Our target was a DUF982 domain-containing protein from Mesorhizobium, and our binder was an antibody Fv.

The target sequence: MTKKSFGRPVPILVGLGFPRHVENIWQAYDVLNEWPSRGPAHKAAFDACRAGLADEVDAETVRAAFEAFARKAGILAHDVAAEIPAGTNPTAVRDVG

The starting antibody: VH: QLQLQESGPGLVKPSETLTLTCTVSGGSISTRGQLWVWIRQPPGKGLEWIGHIDSSGSANYNPSLKSRVTVSVDTSKNQFSLKLNSVAATDTALYYCARFRIGPRSGAEYIWGQGTLVTVSS VL: QSALTQPASVSGSPGQSITISCTGTSSDSELYSHISWYQQHPGKAPELMIYKDSERPSGVSDRFSGSKSGNTASLTISGLQAEDEADYYCSSYLLDGHEVFGGGTKLTVL

Structure prediction before any mutation:
Amino acid sequence: MTKKSFGRPVPILVGLGFPRHVENIWQAYDVLNEWPSRGPAHKAAFDACRAGLADEVDAETVRAAFEAFARKAGILAHDVAAEIPAGTNPTAVRDVG
Amino acid sequence: QLQLQESGPGLVKPSETLTLTCTVSGGSISTRGQLWVWIRQPPGKGLEWIGHIDSSGSANYNPSLKSRVTVSVDTSKNQFSLKLNSVAATDTALYYCARFRIGPRSGAEYIWGQGTLVTVSS
Amino acid sequence: QSALTQPASVSGSPGQSITISCTGTSSDSELYSHISWYQQHPGKAPELMIYKDSERPSGVSDRFSGSKSGNTASLTISGLQAEDEADYYCSSYLLDGHEVFGGGTKLTVL
Repeated sequence: MTKKSFGRPVPILVGLGFPRHVENIWQAYDVLNEWPSRGPAHKAAFDACRAGLADEVDAETVRAAFEAFARKAGILAHDVAAEIPAGTNPTAVRDVG
Repeated sequence: QLQLQESGPGLVKPSETLTLTCTVSGGSISTRGQLWVWIRQPPGKGLEWIGHIDSSGSANYNPSLKSRVTVSVDTSKNQFSLKLNSVAATDTALYYCARFRIGPRSGAEYIWGQGTLVTVSS
Repeated sequence: QSALTQPASVSGSPGQSITISCTGTSSDSELYSHISWYQQHPGKAPELMIYKDSERPSGVSDRFSGSKSGNTASLTISGLQAEDEADYYCSSYLLDGHEVFGGGTKLTVL
């Protein structure tokens, strides 16, 4: 009966910069399964997803590993958005996500 | 080879509803990691994003239009549609449907339809 | 109003370099991600020239380059040619998933 949804989505940028809100372990697994490069951060996140789907770790453990992968891959939306000028409101990002 | 083709009326009277359909061929509208998009361009003016929808029916709309606009998907016909209510002369535009890939393997891919001109006139 | 501001027009002579700016003018409630640039010739659909701020799709000339610094993205066209005369649009996605386009810039080659 282990929860598979994240307490907060992980917003990543894909394609031309479209924000995809990764909301659960299945969605995180899908992103990792499609990812072209398979370095250590990818493996750690992939293994975490498999463990979460097997009820061996909780969803927040998986979220942390997936967020670390997204940060390493340079696709974590908040990291990219931090390069946007002061006219942009970070509060709006939190309200949407 | 994925292709998109807009269809619908070229002329609509003010206050009526504009309905456009985009037919997808050479690929499935149900494929994950894609957005099905409507964009318009008034004559001599810039591009305006109207909205998009994914294969699950999750939609997002331009805030300036959201009170009048609906985008929908019909997977059985491999089509997606635009409905714009209560049209006015300012809704006269070239309407494009498009496909945007949002999967992590996506490069820079935006496939556009050829566009269809819609004139709002008495 | 567009949340991305572009000059209405720019011009240059053949062989020169020109730069088209795209500046975020959004309210404090909006956030922009990567910037894309589109070229549109009359009667044709837009064509992607730059994505992820500075990346070129396969088949796009290296005369086209993109950059982003702070609130402003720039498209630079070097070695200006007659066929570069077109309308140019910047574009981005907001974090709520909707797309914005700049107002467009008409490039005239003199």

The site centred on target residues Ile12 to His21, two strands joined by a short loop. Beside them lay a helical patch from Asp30 to Glu34, leading into Trp35, and a stretch around Val80.

I'll mark antibody residues HC or LC for heavy or light chain, numbered sequentially along each; unmarked residues belong to the target. Every structure was predicted, and every change in binding was judged by a computational model rather than measured.

## Variant 1: LC position 33

The first swap, LC S33T, outperformed the starting design in silico and became the current lead. Like serine, threonine rested against Leu13 and hydrogen-bonded to the Gly17 backbone. Its extra methyl may have improved the fit, though the contacts were unchanged.

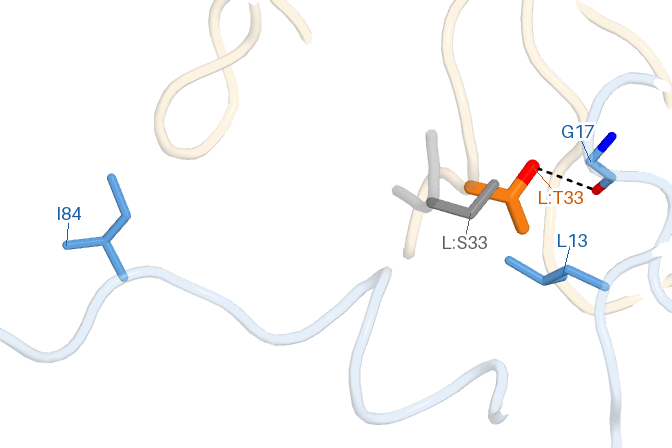
LC S33T beside target Leu13 and Gly17, with the old side chain gray, the new one orange and the target's residues blue. Throughout, dashed lines are the polar contacts of just the one model drawn; some don't hold up in repeat predictions, and the text doesn't count them.

## Variant 2: HC position 33

Adding HC G33Y gave a design superior by the score, and it took over as lead. Glycine had made no lasting contact, whereas tyrosine lay against Arg20 and Glu34 and hydrogen-bonded to the latter. A ring tipped with a hydroxyl plausibly suited these residues, with their nonpolar stems and charged ends.

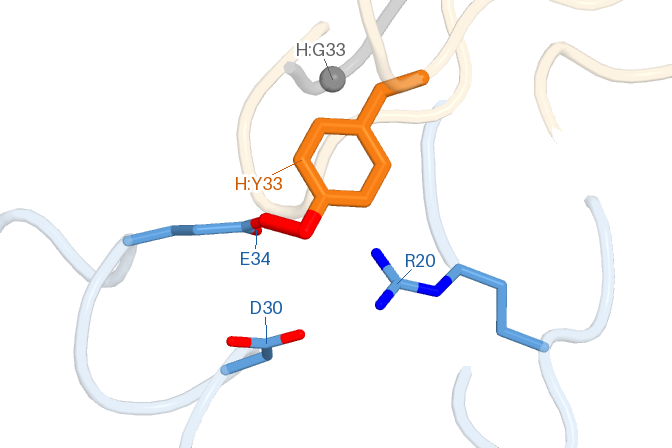
HC G33Y with target Arg20, Asp30 and Glu34.

## Variant 3: HC 104, LC 31 and LC 34

Together, HC P104I, LC L31R and LC H34Y came out about level with the current lead and were not kept. HC Ile104 added contact with Val31, and LC Tyr34 with Leu13 and Leu16. However, LC Arg31 only grazed Ala81, where leucine had nestled, and LC Leu95 lost its backbone hydrogen bond to His21. Gains and losses may have cancelled.

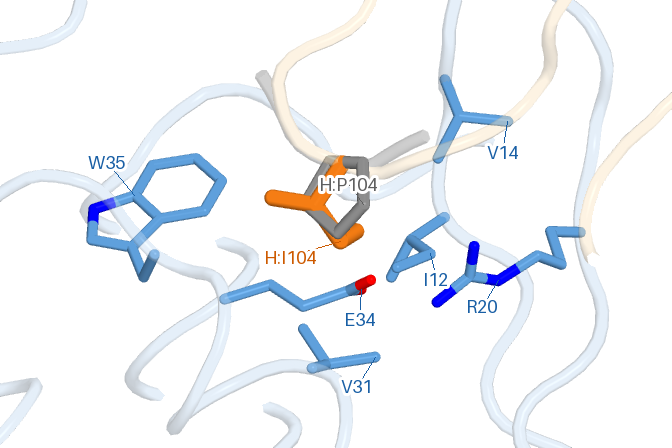
HC P104I with target Val31, Glu34 and Trp35.

## Variant 4: HC position 104

HC P104N underperformed badly in silico and was dropped. Proline had touched both Glu34 and Trp35; asparagine held only Trp35, and the antibody shifted on the target. Despite new contacts elsewhere with Leu16 and Phe18, a polar amide was probably a poor match for this patch.

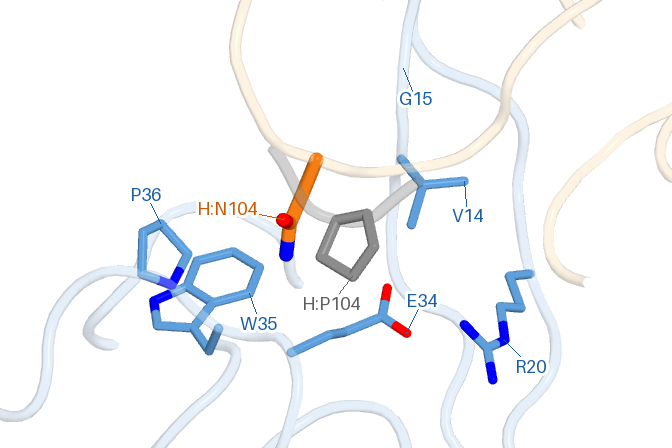
HC P104N near target Glu34, Trp35 and Pro36.

## Variant 5: HC position 104

On its own, HC P104I was superior by the score and was carried forward. Isoleucine preserved the packing against Glu34 and Trp35, while HC Phe100 gained contact with Leu16 and the HC Ile102 backbone bonded to Arg20. Removing proline's constraint while staying nonpolar may have let the loop settle. This also suggested that the LC swaps in variant 3 had, between them, offset a benefit.

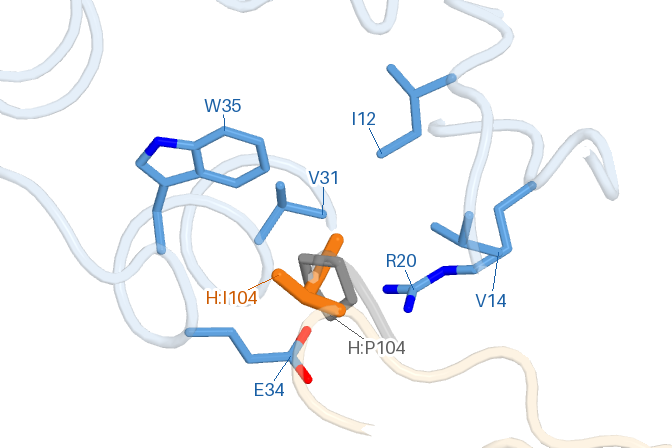
HC P104I among target Arg20, Val31, Glu34 and Trp35.

## Variant 6: HC position 104

With HC I104H, the design was far inferior by the score, so isoleucine stayed. Histidine still met Glu34 and Trp35, reached Pro36 and hydrogen-bonded to the Glu34 backbone. But the antibody moved, and HC Ile102 lost both its Val14 contact and its bond to Arg20. New hydrogen bonds here and elsewhere apparently could not make up for the disturbed fit.

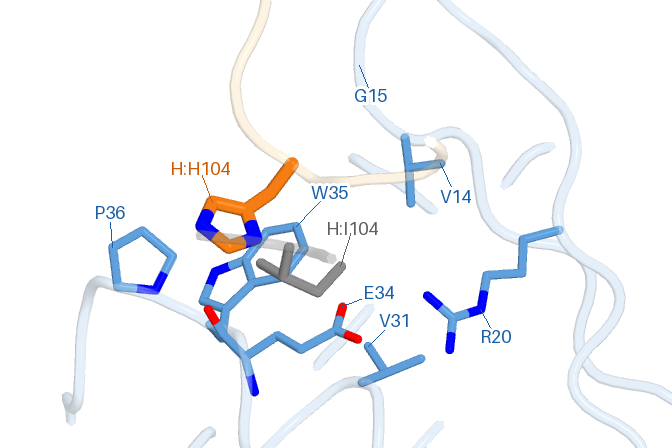
HC I104H with target Val14, Arg20, Glu34, Trp35 and Pro36.

## Variant 7: HC 103, LC 34 and LC 93

The combination of HC G103S, LC H34Y and LC Y93F underperformed the current lead in silico and was set aside. HC Ser103, like glycine, made only glancing contacts. LC Tyr34 added Leu13, and LC Phe93 kept tyrosine's contacts from Gly17 to Pro19. Nothing there explained the decline or singled out one swap.

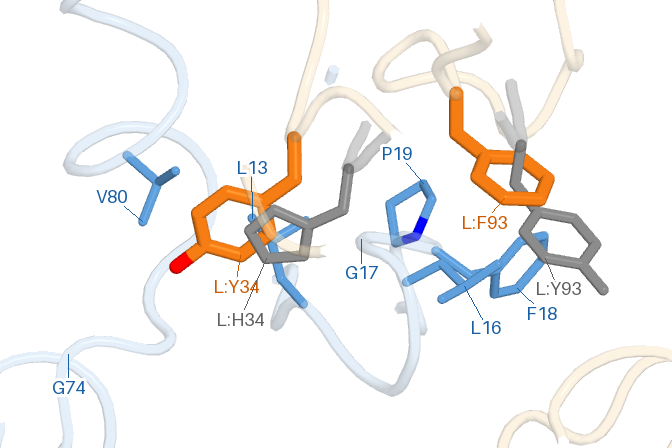
LC H34Y and LC Y93F with target Leu13, Gly17, Phe18, Pro19 and Val80.

## Variant 8: HC 100, HC 105 and LC 52

Next came HC F100W, HC R105Y and LC K52F, a set that proved greatly inferior by the score and was discarded. HC Trp100 kept Leu16 but lost Gly15, and HC Tyr105 retained arginine's bond to the Glu34 backbone. LC Phe52 reached Leu16, Gly17 and Arg94, where lysine had just brushed Gly15. The antibody shifted, and HC Ile102 left Val14. Perhaps the new rings together crowded the interface.

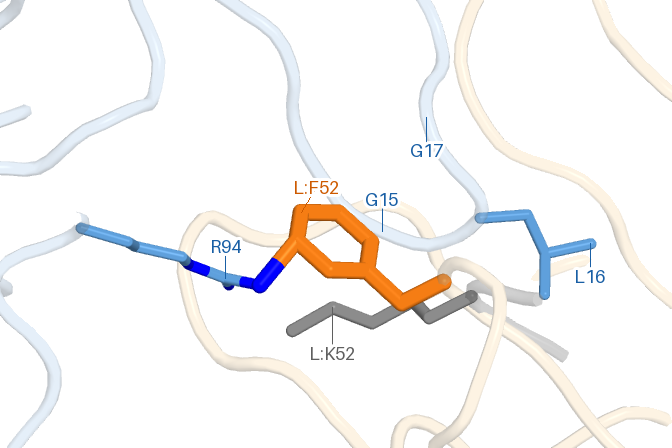
LC K52F with target Gly15, Leu16, Gly17 and Arg94.

## Variant 9: LC position 95

LC L95Y underperformed by a wide margin in silico, and leucine remained. Tyrosine preserved the backbone bond to His21 and the contacts with Ala77 and His78. It even added packing against Pro11 and His21 and a hydrogen bond to His78, so the contacts left this loss unexplained.

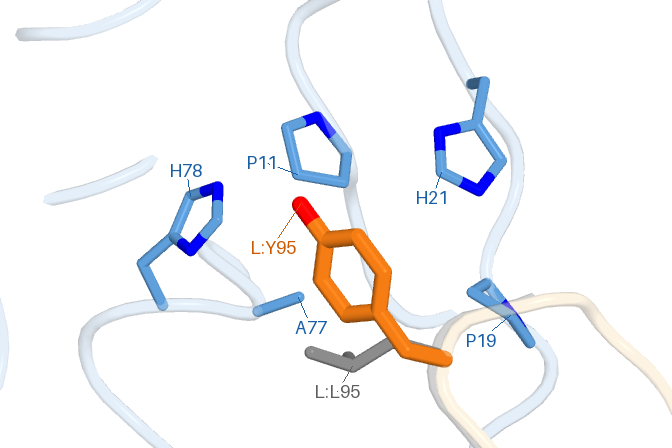
LC L95Y among target Pro11, His21, Ala77 and His78.

## Variant 10: LC position 52

By the score, LC K52S was inferior, and the lead stood. Both lysine and serine merely skimmed Gly15. Lysine's charge may have mattered at longer range, but the contacts offered no clear cause.

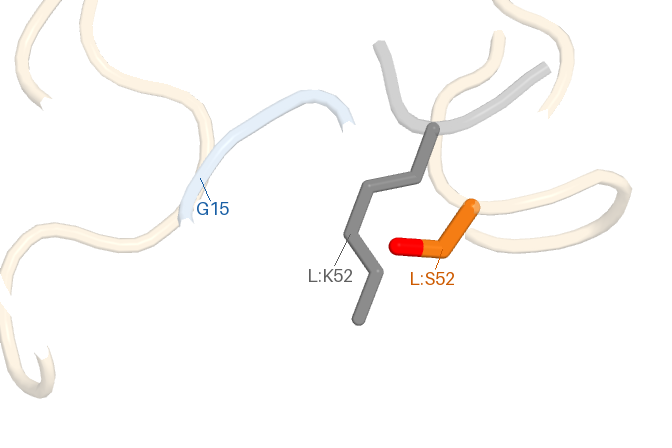
LC K52S beside target Gly15.

## Variant 11: HC 100, HC 104 and LC 34

A variant carrying HC F100I, HC I104V and LC H34V outperformed the current lead in silico and replaced it. HC Ile100 held Leu16 but gave up Gly15, HC Val104 added Val31 to Glu34 and Trp35, and LC Val34 held Gly17 but gave up Val80. Elsewhere, HC His52 met Phe18, while Gly17 lost its bond to LC Thr33 and its contact with LC Tyr93. Smaller, branched side chains may have fitted more comfortably, though none could take the credit alone.

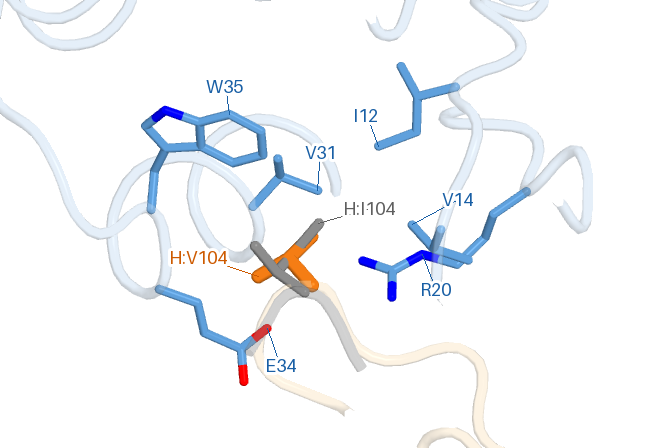
HC I104V with target Val31, Glu34 and Trp35.

## Variant 12: HC position 102

The swap HC I102Q was inferior by the score and went no further. Isoleucine had pressed against Val14, Phe18 and Arg20; glutamine kept only the Phe18 contact and the backbone bond to Arg20. Although other residues picked up contacts, these strands seemed to prefer a branched hydrocarbon here.

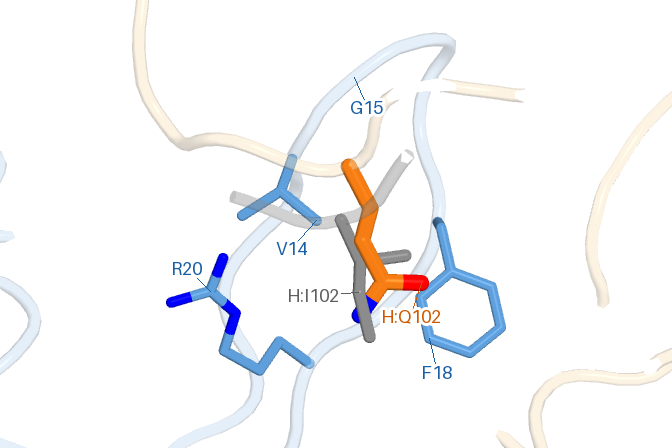
HC I102Q with target Val14, Phe18 and Arg20.

## Variant 13: HC position 104

HC V104I was roughly equivalent by the score, so valine stayed. Both side chains touched Val31, Glu34 and Trp35. The tie suggested that variant 11 owed its gain more to one or both of its other swaps.

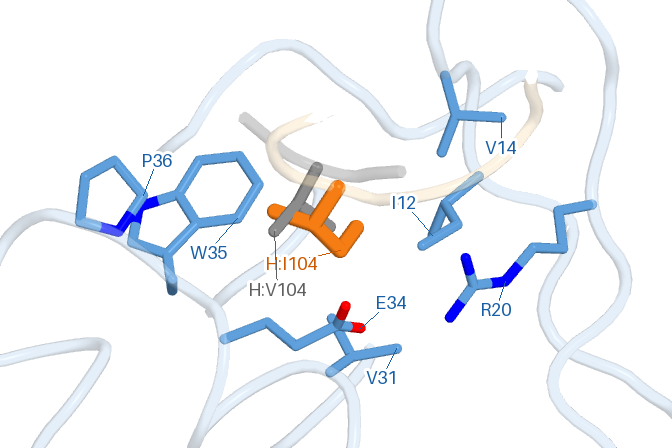
HC V104I beside target Val31, Glu34 and Trp35.

## Variant 14: HC 108, LC 28 and LC 94

Combining HC A108G, LC D28V and LC L94G produced a variant that underperformed in silico and was not retained. Before and after, HC 108 only brushed Gly15 and Leu16, LC 94 only brushed Pro19, and LC 28 made no stable contact. Elsewhere, HC Tyr33 gained a bond to Asp30, but HC Ile102 lost Val14 and HC Tyr110 lost Leu16. The glycines might have loosened their loops, though no swap was tested separately.

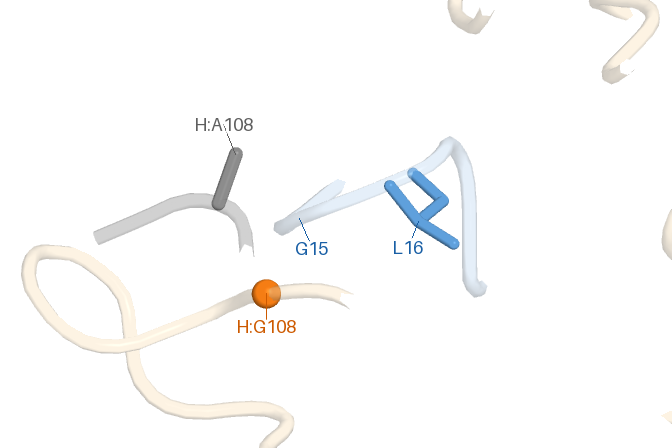
HC A108G near target Gly15 and Leu16.

## Variant 15: LC position 31

LC L31I made little difference in silico, leaving the lead unchanged. Isoleucine sat against Ala81, whereas leucine had grazed Ala81 and Ala82, and LC Leu95 gained contact with Pro11. This edge of the site appeared to accept either isomer.

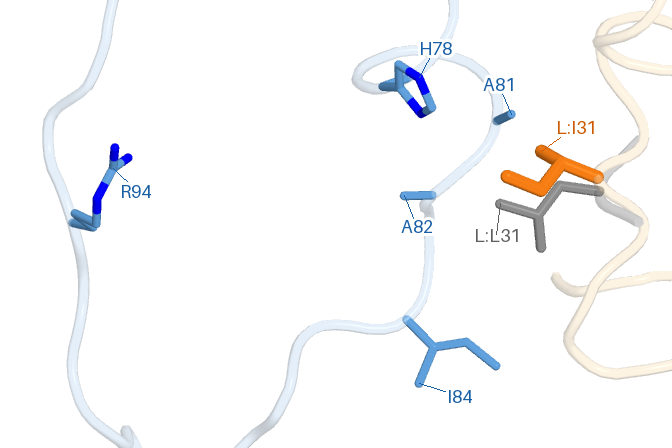
LC L31I with target Ala81 and Ala82.

## Variant 16: LC position 95

LC L95W roughly matched the current lead by the score and was not adopted. Tryptophan kept leucine's backbone bond to His21 and added contact with Ala77. Bulk alone therefore seemed unlikely to explain the tyrosine result, although that swap had been made in an earlier lead.

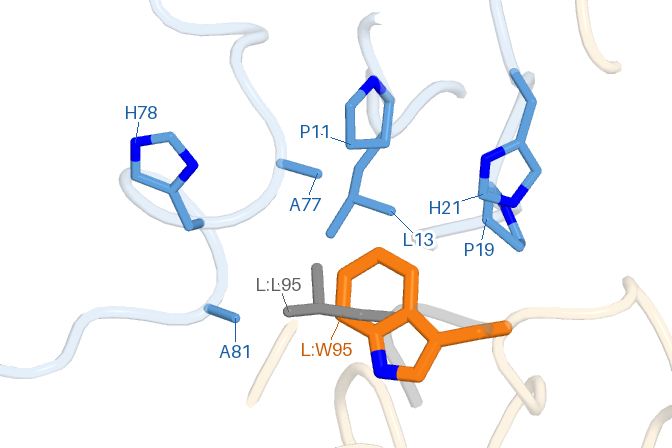
LC L95W with target His21, Ala77 and His78.

## The overall design and its lessons

Variant 11 was the best overall, far superior to the start by the score. It carried HC G33Y, F100I and P104V together with LC S33T and H34V, and its interface was predicted with confidence.

Its sequence: VH: QLQLQESGPGLVKPSETLTLTCTVSGGSISTRYQLWVWIRQPPGKGLEWIGHIDSSGSANYNPSLKSRVTVSVDTSKNQFSLKLNSVAATDTALYYCARIRIGVRSGAEYIWGQGTLVTVSS VL: QSALTQPASVSGSPGQSITISCTGTSSDSELYTVISWYQQHPGKAPELMIYKDSERPSGVSDRFSGSKSGNTASLTISGLQAEDEADYYCSSYLLDGHEVFGGGTKLTVL

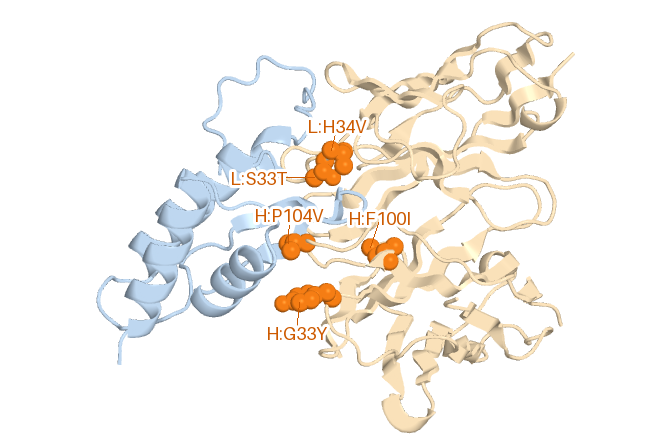
The whole final complex, with the target pale blue, the antibody pale orange and side chains that differ from the start as orange spheres.

So what did this target want? The predictions favored a largely nonpolar cover over its two strands and their connecting loop. HC Ile102 spanned Val14, Phe18 and Arg20. HC Ile100, HC Tyr110, LC Leu48 and LC Tyr51 gathered around Leu16, and HC Leu35, HC His52 and LC Tyr93 around Phe18. Threonine was preferred to serine at LC 33, against Leu13, while HC Ile100 and LC Val34 were supported only as part of a group.

At the helix, the predictions favored tyrosine at HC 33 and valine or isoleucine at HC 104. Polar links completed the modelled interface: a salt bridge from HC Arg32 to Asp30, a bond from HC Arg105 to the Glu34 backbone, and backbone bonds from HC Ile102 to Arg20, LC Leu95 to His21 and LC Tyr32 to Ala82.

They disfavored polar replacements at HC 102 and HC 104, serine at LC 52, tyrosine at LC 95, and the combinations rich in new aromatics or glycines. Extra contacts alone did not ensure better predicted binding, and every variant that shifted the antibody on the target fared far worse.